A minibinder for the YodL-like protein of Tissierella praeacuta

The surface that the binder covers on this YodL-like protein is formed by helices and loops, which present aromatic side chains among polar and charged ones. The binder has 93 residues and meets this surface mainly through its third and fourth helices.

Target sequence: MQFMKNEESLKNVRIWQLKADSDFSMRFISFDEFEKQFGQPDKNSDEVIYDGSLPTNNLDAIYEICNSNHPNSYKGHSLSMSDVVEMYDENGSEFHYVDRFGFKEIGFETQEQTQAFDMKM

Starting binder sequence: MKKKEKIKEIKKIKKKVVEISKDSSDEVLDAIEEFFEGVFEDVENVDDEELKIKVIDLLSGFIYVINKKVSLKLRRRILELLKELMKVIDSPQ

Predicted structure:
Amino acid sequence: MQFMKNEESLKNVRIWQLKADSDFSMRFISFDEFEKQFGQPDKNSDEVIYDGSLPTNNLDAIYEICNSNHPNSYKGHSLSMSDVVEMYDENGSEFHYVDRFGFKEIGFETQEQTQAFDMKM
Amino acid sequence: MKKKEKIKEIKKIKKKVVEISKDSSDEVLDAIEEFFEGVFEDVENVDDEELKIKVIDLLSGFIYVINKKVSLKLRRRILELLKELMKVIDSPQ
């Protein structure tokens, strides 16, 4: 039997990558360079290439897994600068832009329809 | 641009990448060779419609190595040359 420290629940991991037809200048750049040239990252420019469980909530470990041995349902290229890692559970999502050294937490806007609040009902 | 012309232009770009990286570790130099060998293979064997996607996949692996092993200044210079490469890859025939 293996001992594990379960001090917090594992979150689900969704990985967003720029669509194949995106301007190459958007790829492989730091968050500061992206923001200067293109503004905030926008979900409409990206697509989900992985949505599943990984055995960690640690972003550096996720980066290594997605660069050394892709999970079975992983459909994109190795995780790189300009990609976005979403960590989520029933309480919501956190979005982490893959930056030059580490990660930058971002808002990563939801579609206008989902933000327009039809929650009255 | 025809395949022969693409290969010629890509060889010029490879030469520049190798020259600016000449003092780099063997791991970096090997990664450069492996990346460009993959690019040449794809130019020869992959249809124009899918070539960009295949080369972007090769780039993600290559960029992983240079992000970890190469100074920020050299990485920026390599990335500028890779933008030139993608212009060649995207050229219609």

All structures and binding effects described here are computed, not measured. Each candidate is made by mutating the incumbent, the best design so far, and is compared with it.

1. The first candidate changes K to Y at position 52, in helix 3, and R to A at position 76, in helix 4. The old residues only graze target A20 and E33, respectively. In the prediction, the pair appears to impair binding, and the starting design stays. No reliable bound arrangement emerges, so the contacts cannot explain the loss.

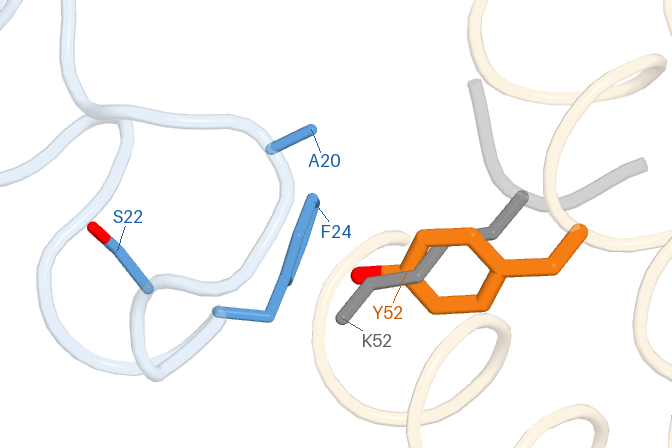
K to Y at position 52 near target A20, S22 and F24, with the old side chain gray, the new one orange and target residues blue. The close-ups each come from a single predicted structure, whose polar contacts are dashed; only those that persist from model to model count as bonds in the text.

2. R becomes Q at position 77, a helix 4 site with no stable target contact. The predicted interaction benefits, and this candidate becomes the incumbent. Q77 makes no lasting contact either, but binder L79 now rests on target F28. Any effect of removing the charge is presumably indirect.

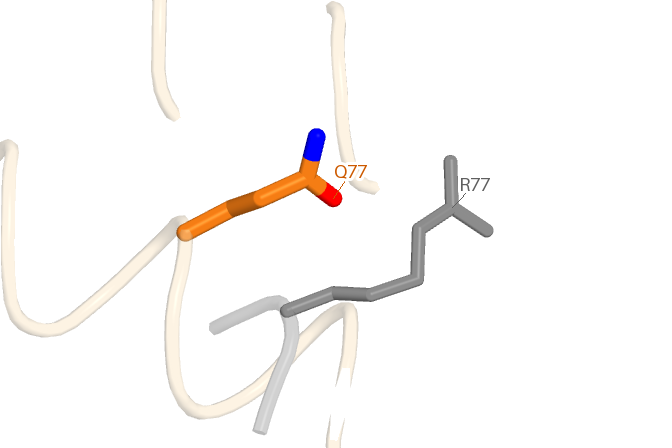
R to Q at position 77, with no target residue close enough to draw.

3. Two mutations go in together: Y to W at position 64, in helix 3, and M to W at position 86, in helix 4. Y64 lies against target Y63 and N67, and M86 against target F24. Modelled in complex, the variant is seemingly a weaker binder and is set aside. The tryptophans keep Y63 and F24, but contacts with target N67, A20, R100 and F101 disappear. The added bulk may shift the binder.

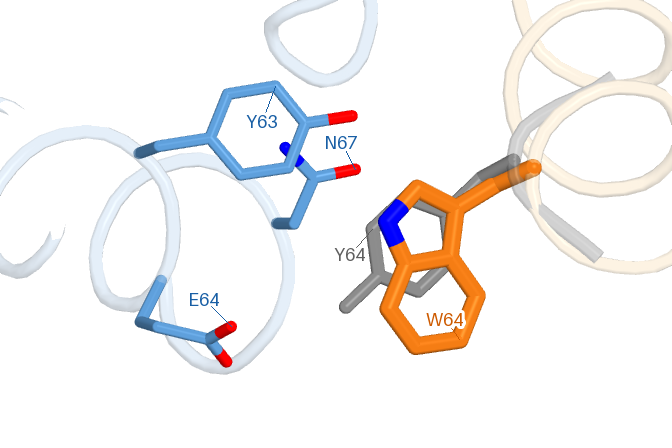
Y to W at position 64, beside target Y63, E64 and N67.

4. S becomes A at position 60, in helix 3. The serine sits against target F28, H77 and S78 and hydrogen-bonds to the S78 backbone. Predicted engagement wanes, and the incumbent stays. Alanine touches only F28 and S78, while binder N67, K68 and R75 lose links to target R100, F101 and F28. In this background, the hydroxyl may help seat the helix.

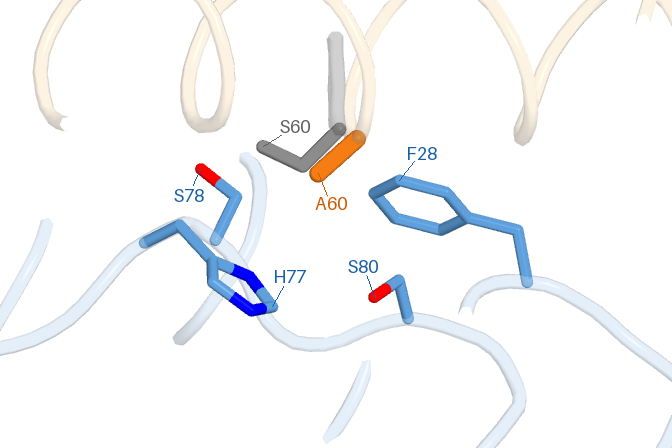
S to A at position 60, among target F28, H77, S78 and S80.

5. This candidate changes D to N at position 30, D to E at position 57 and R to Y at position 75. D30, in helix 2, has no stable target contact, and D57, in helix 3, rests on target H77. R75, in helix 4, hydrogen-bonds to the target's F28 backbone and forms a salt bridge with E33, but lies near the like-charged R100. The set appears to improve predicted binding greatly, and all three mutations are kept.

N30 stays off the target, and E57 only brushes H77. Y75 keeps the backbone bond and packs against target M81. Binder Y64 gains packing on target E64, while S60 leaves F28. Trading charge repulsion for aromatic packing is a plausible cause, although no mutation is isolated.

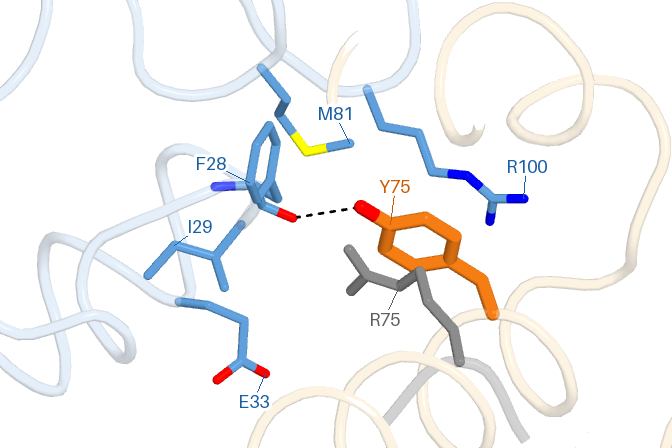
R to Y at position 75, with target F28, I29, E33, M81 and R100.

6. I becomes H at position 56, in helix 3, and K becomes F at position 83, in helix 4. The old residues lie against target R27 and F24, respectively. The predicted interaction suffers badly, and the pair is dropped. H56 touches both F24 and R27, while F83 moves to target S25 and I29. A polar ring at 56 may fit poorly, or the lysine's packing on F24 may be missed.

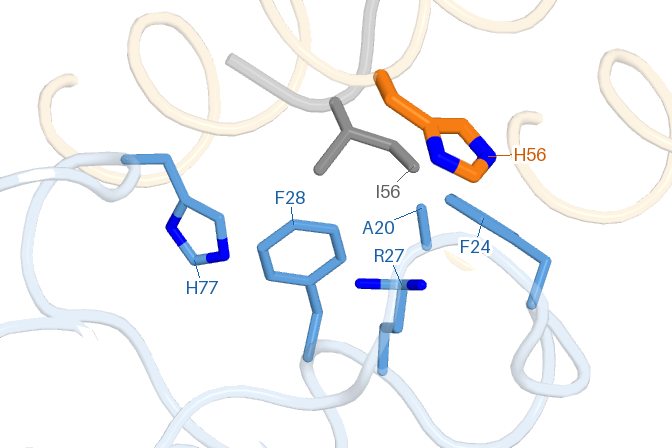
I to H at position 56, with target A20, F24, R27, F28 and H77.

7. S becomes T at position 60, where serine touches target H77 and S78 and bonds to the S78 backbone. The modelled variant is seemingly a far weaker binder and is discarded. Threonine contacts F28 and H77 but loses S78 despite having a hydroxyl, and binder Y64 stops packing on target E64. The extra methyl probably crowds a tight site.

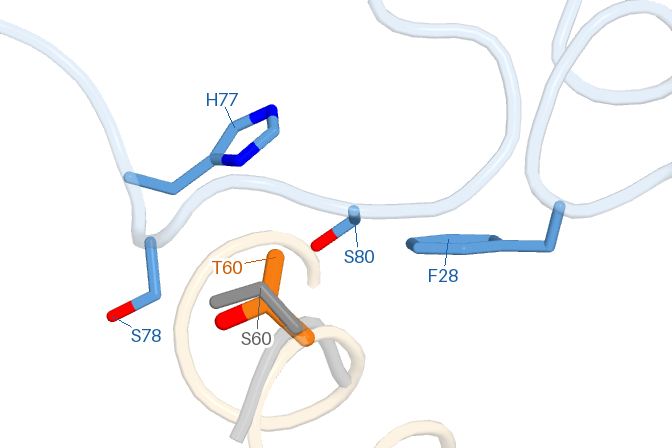
S to T at position 60, among target F28, H77, S78 and S80.

8. S becomes Q at position 60, replacing the same contacts with target H77 and S78. Predicted engagement wanes sharply, so serine stays. Glutamine packs on F28 and H77 and hydrogen-bonds to H77, but S78 is again lost, as is the packing of binder Y64 on target E64. A new hydrogen bond apparently cannot offset excess size here.

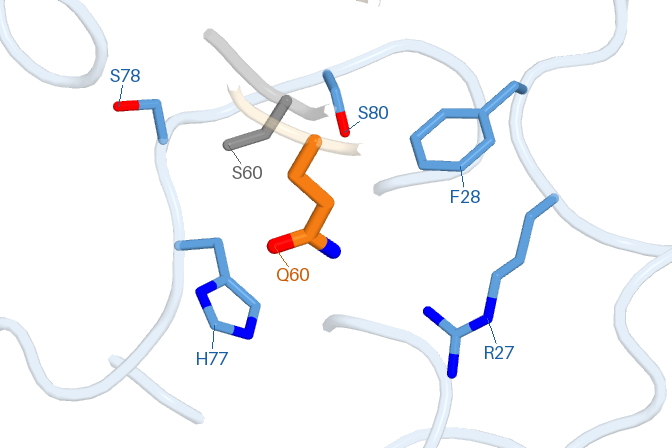
S to Q at position 60, with target R27, F28, H77, S78 and S80.

9. S to A at position 60 is combined with L to D at position 72, in helix 4. S60 holds target H77 and S78, and L72 leans on target R100. The pair appears to improve predicted binding and joins the incumbent. A60 fits against F28, H77 and S78, and D72 forms a salt bridge with R100. Binder I53 also gains target A20, and Y75 gains R100. Since alanine alone fares worse in candidate 4, the salt bridge is a tempting explanation, but the background has changed and the credit cannot be divided.

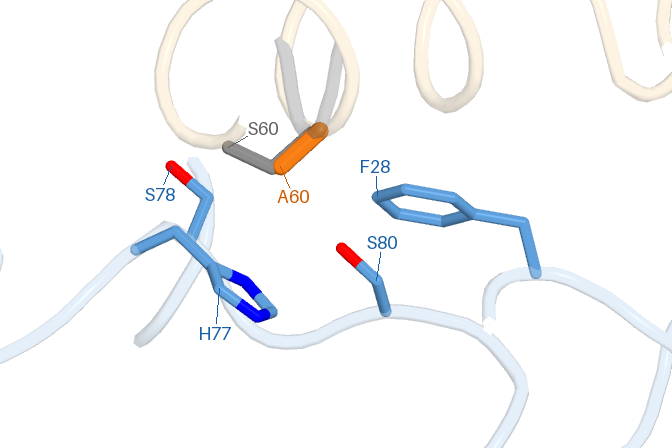
S to A at position 60, shown with target F28, H77, S78 and S80.

10. Y becomes W at position 75, where tyrosine bonds to the target's F28 backbone and packs against M81 and R100. The predicted interaction suffers, and tyrosine is retained. Tryptophan touches all three residues but makes no backbone bond, suggesting that the tyrosine supplies something a larger ring cannot replace.

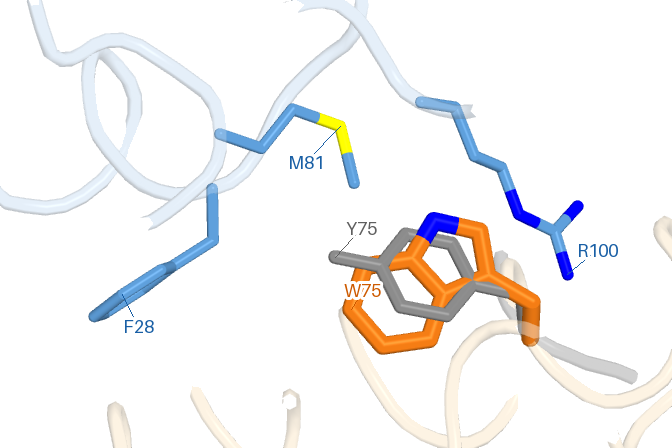
Y to W at position 75, beside target F28, M81 and R100.

11. G becomes K at position 61, in helix 3, and Q becomes N at position 93, the chain's end. Neither old residue has a stable target contact. The modelled variant is seemingly no different as a binder and is not adopted. K61 only skims target S78 and N93 stays clear, so both probably lie outside the working interface.

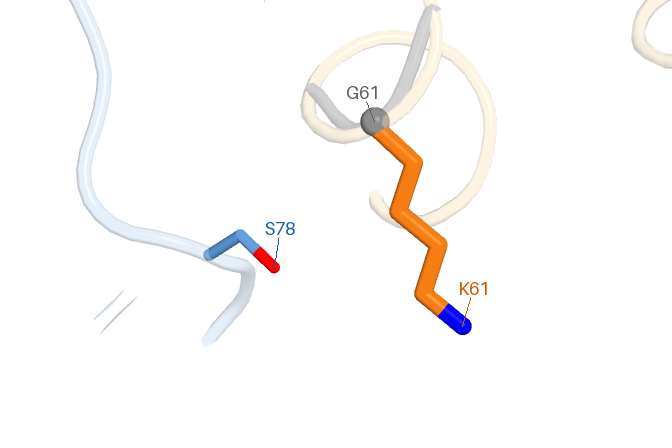
G to K at position 61, near target S78.

12. The mutations are I to V at position 56 and Y to G at position 64. I56 packs against target R27 and H77. Y64 lies on target Y63, E64 and N67 and hydrogen-bonds to E64. Predicted engagement wanes, and the incumbent stands. V56 merely brushes R27, F28 and H77, G64 hardly reaches Y63, and binder I53 leaves target A20. Lost packing is the likely cost, and glycine may also loosen the helix.

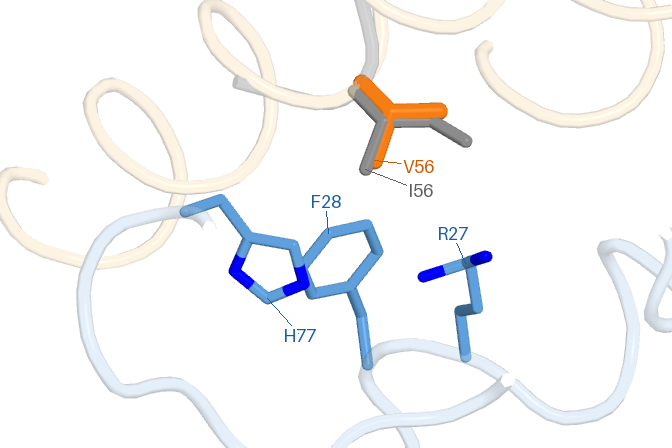
I to V at position 56, with target R27, F28 and H77.

13. R becomes K at position 76, where arginine grazes target E33. The mutation appears to have no real effect on predicted binding and is not kept. Lysine preserves the charge but makes no stable contact, suggesting that the touch on E33 contributes little.

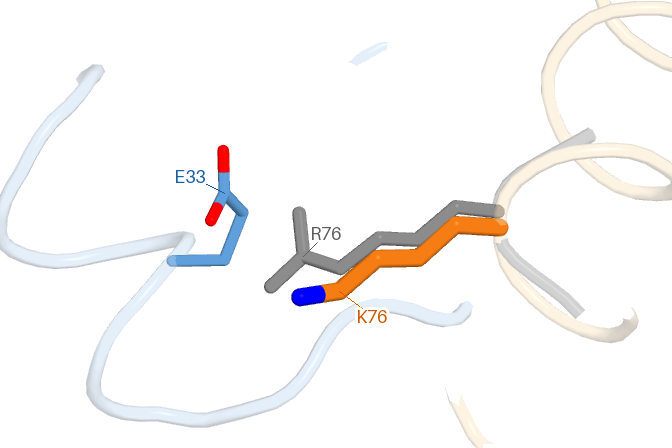
R to K at position 76, near target E33.

14. I becomes A at position 53, in helix 3, and L becomes I at position 82, in helix 4. I53 rests on target A20, and L82 lightly touches target F24. The predicted interaction is essentially unaffected, so the incumbent stays. A53 loses contact, while I82 settles on F24 and binder I56 gains target F28. These changes may cancel, or each may be minor.

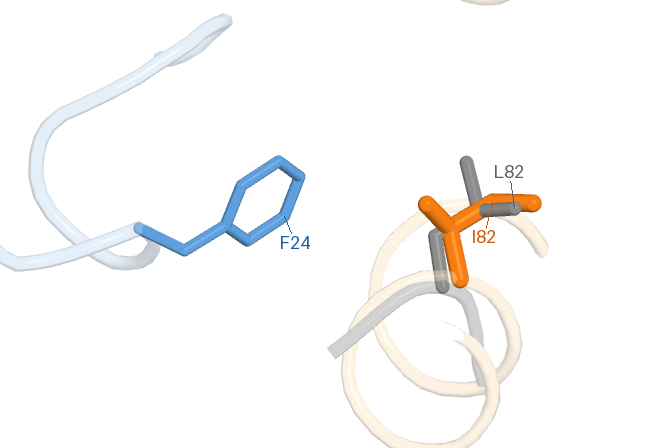
L to I at position 82, beside target F24.

15. Y becomes E at position 64, where the ring covers target Y63, E64 and N67 and bonds to E64. The modelled variant is seemingly a weaker binder and is passed over. The new glutamate hydrogen-bonds to Y63 and touches Y63 and N67, but loses target E64. An acid is probably a poor neighbor for that acidic residue, and it offers less surface than tyrosine.

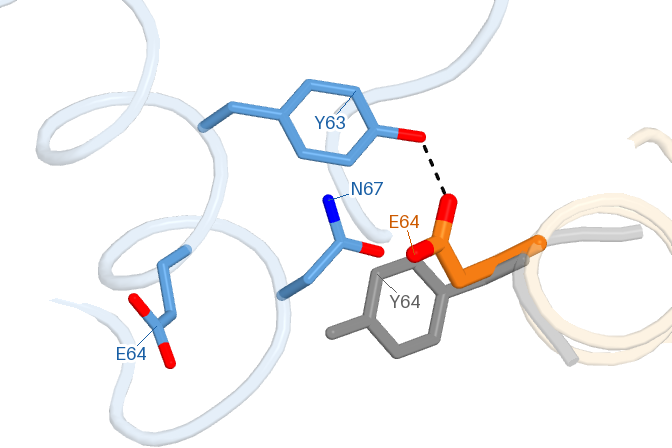
Y to E at position 64, beside target Y63, E64 and N67.

16. G to K at position 61 is paired with V to I at position 70, in the loop before helix 4. G61 has no stable contact, and the V70 backbone hydrogen-bonds to target R100. Predicted engagement persists about unchanged, and neither mutation is kept. K61 skims target S78, I70 preserves the bond, and binder N67 gains packing on R100. A main-chain bond would be expected to tolerate so modest a side-chain change.

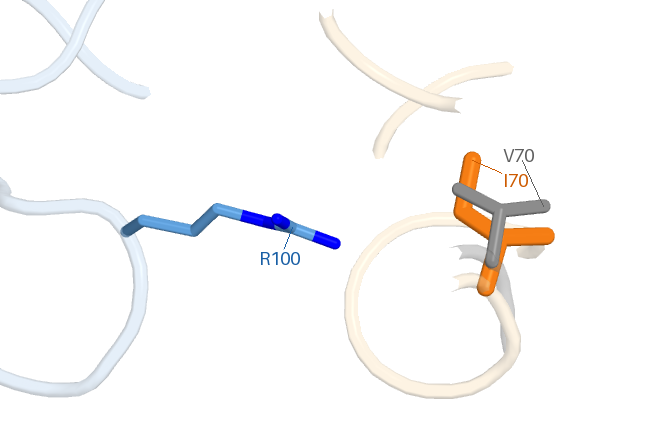
V to I at position 70, near target R100.

17. I becomes F at position 63, in helix 3, and L becomes D at position 79, in helix 4. I63 packs against target F28, and L79 brushes target F24, R27, F28 and I29. The pair appears to impair predicted binding and is dropped. F63 keeps F28, but D79 lies near the like-charged target E33. Binder K52 and I56 gain packing, yet L59 leaves F24, and V70 and Y75 lose their hydrogen bonds. Repulsion, the larger ring or both may displace the helices.

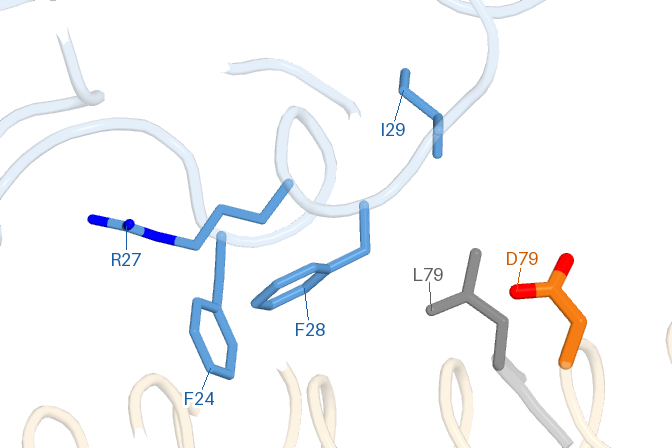
L to D at position 79, with target F24, R27, F28 and I29.

18. The mutations are I to M at position 56, which touches target R27 and H77, and Y to H at position 75, which holds target F28, M81 and R100. The predicted interaction suffers greatly, and the incumbent remains. M56 lies on F24, R27 and F28, while H75 keeps only R100. Binder L82 gains F24, but A60 leaves F28 and Y64 stops packing on target E64. Histidine may be too short to reach the F28 backbone, though methionine could share the blame.

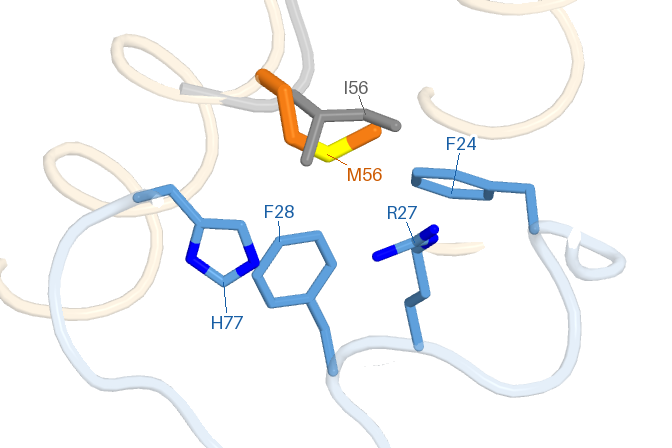
I to M at position 56, with target F24, R27, F28 and H77.

19. G becomes K at position 61 alone, a site without stable target contact. The modelled variant is seemingly no different as a binder and is not adopted. Lysine again skims target S78, and binder I53 slips off target A20. Together with candidate 14, this suggests that the I53 contact is dispensable.

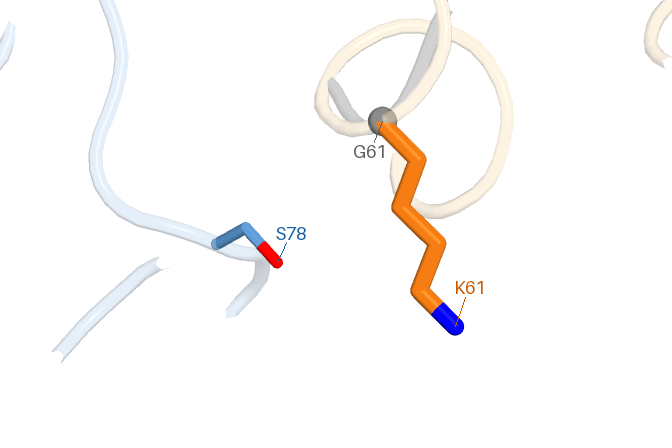
G to K at position 61, shown with target S78.

The best design overall is candidate 9, predicted to bind far better than the start and with a confidently modelled interface. It carries D to N at position 30, D to E at 57, S to A at 60, L to D at 72, R to Y at 75 and R to Q at 77.

Final binder sequence: MKKKEKIKEIKKIKKKVVEISKDSSDEVLNAIEEFFEGVFEDVENVDDEELKIKVIELLAGFIYVINKKVSDKLYRQILELLKELMKVIDSPQ

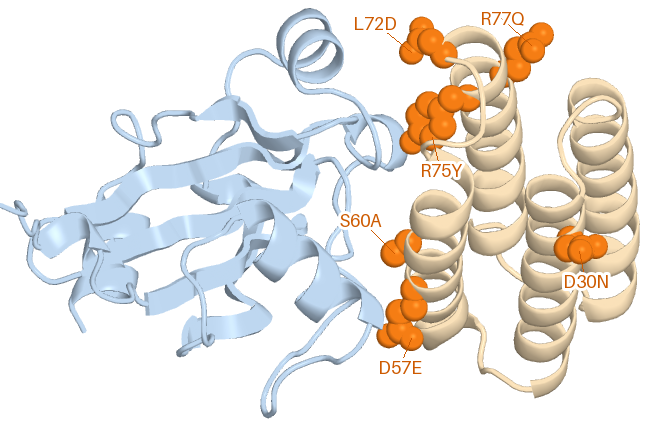
The final complex, with the target pale blue, the binder pale orange and side chains that differ from the start as orange spheres.

The predictions favor a binder that covers target F24 and F28 with nonpolar surface, supplied here by L59, I63, M86 and the stem of K83, while I56 lies against target R27 and H77. Position 60 needs a small residue, alanine or serine depending on the background; threonine and glutamine fare much worse. Tyrosine is preferred at 64, where it spans target Y63, E64 and N67, and at 75, where it combines packing on target M81 with a hydrogen bond to the F28 backbone. Target R100 is best met by an acid at 72 and hydrogen bonds from binder N67 and the backbone at 70.

The modelling argues against tryptophan at 75 and glutamate at 64. On the weaker evidence of combined mutations, it also disfavors replacing I56, placing a positive charge at 75 near target R100, or placing an acid at 79 near target E33. Lysine at 61 or 76 is tolerated but brings no predicted gain.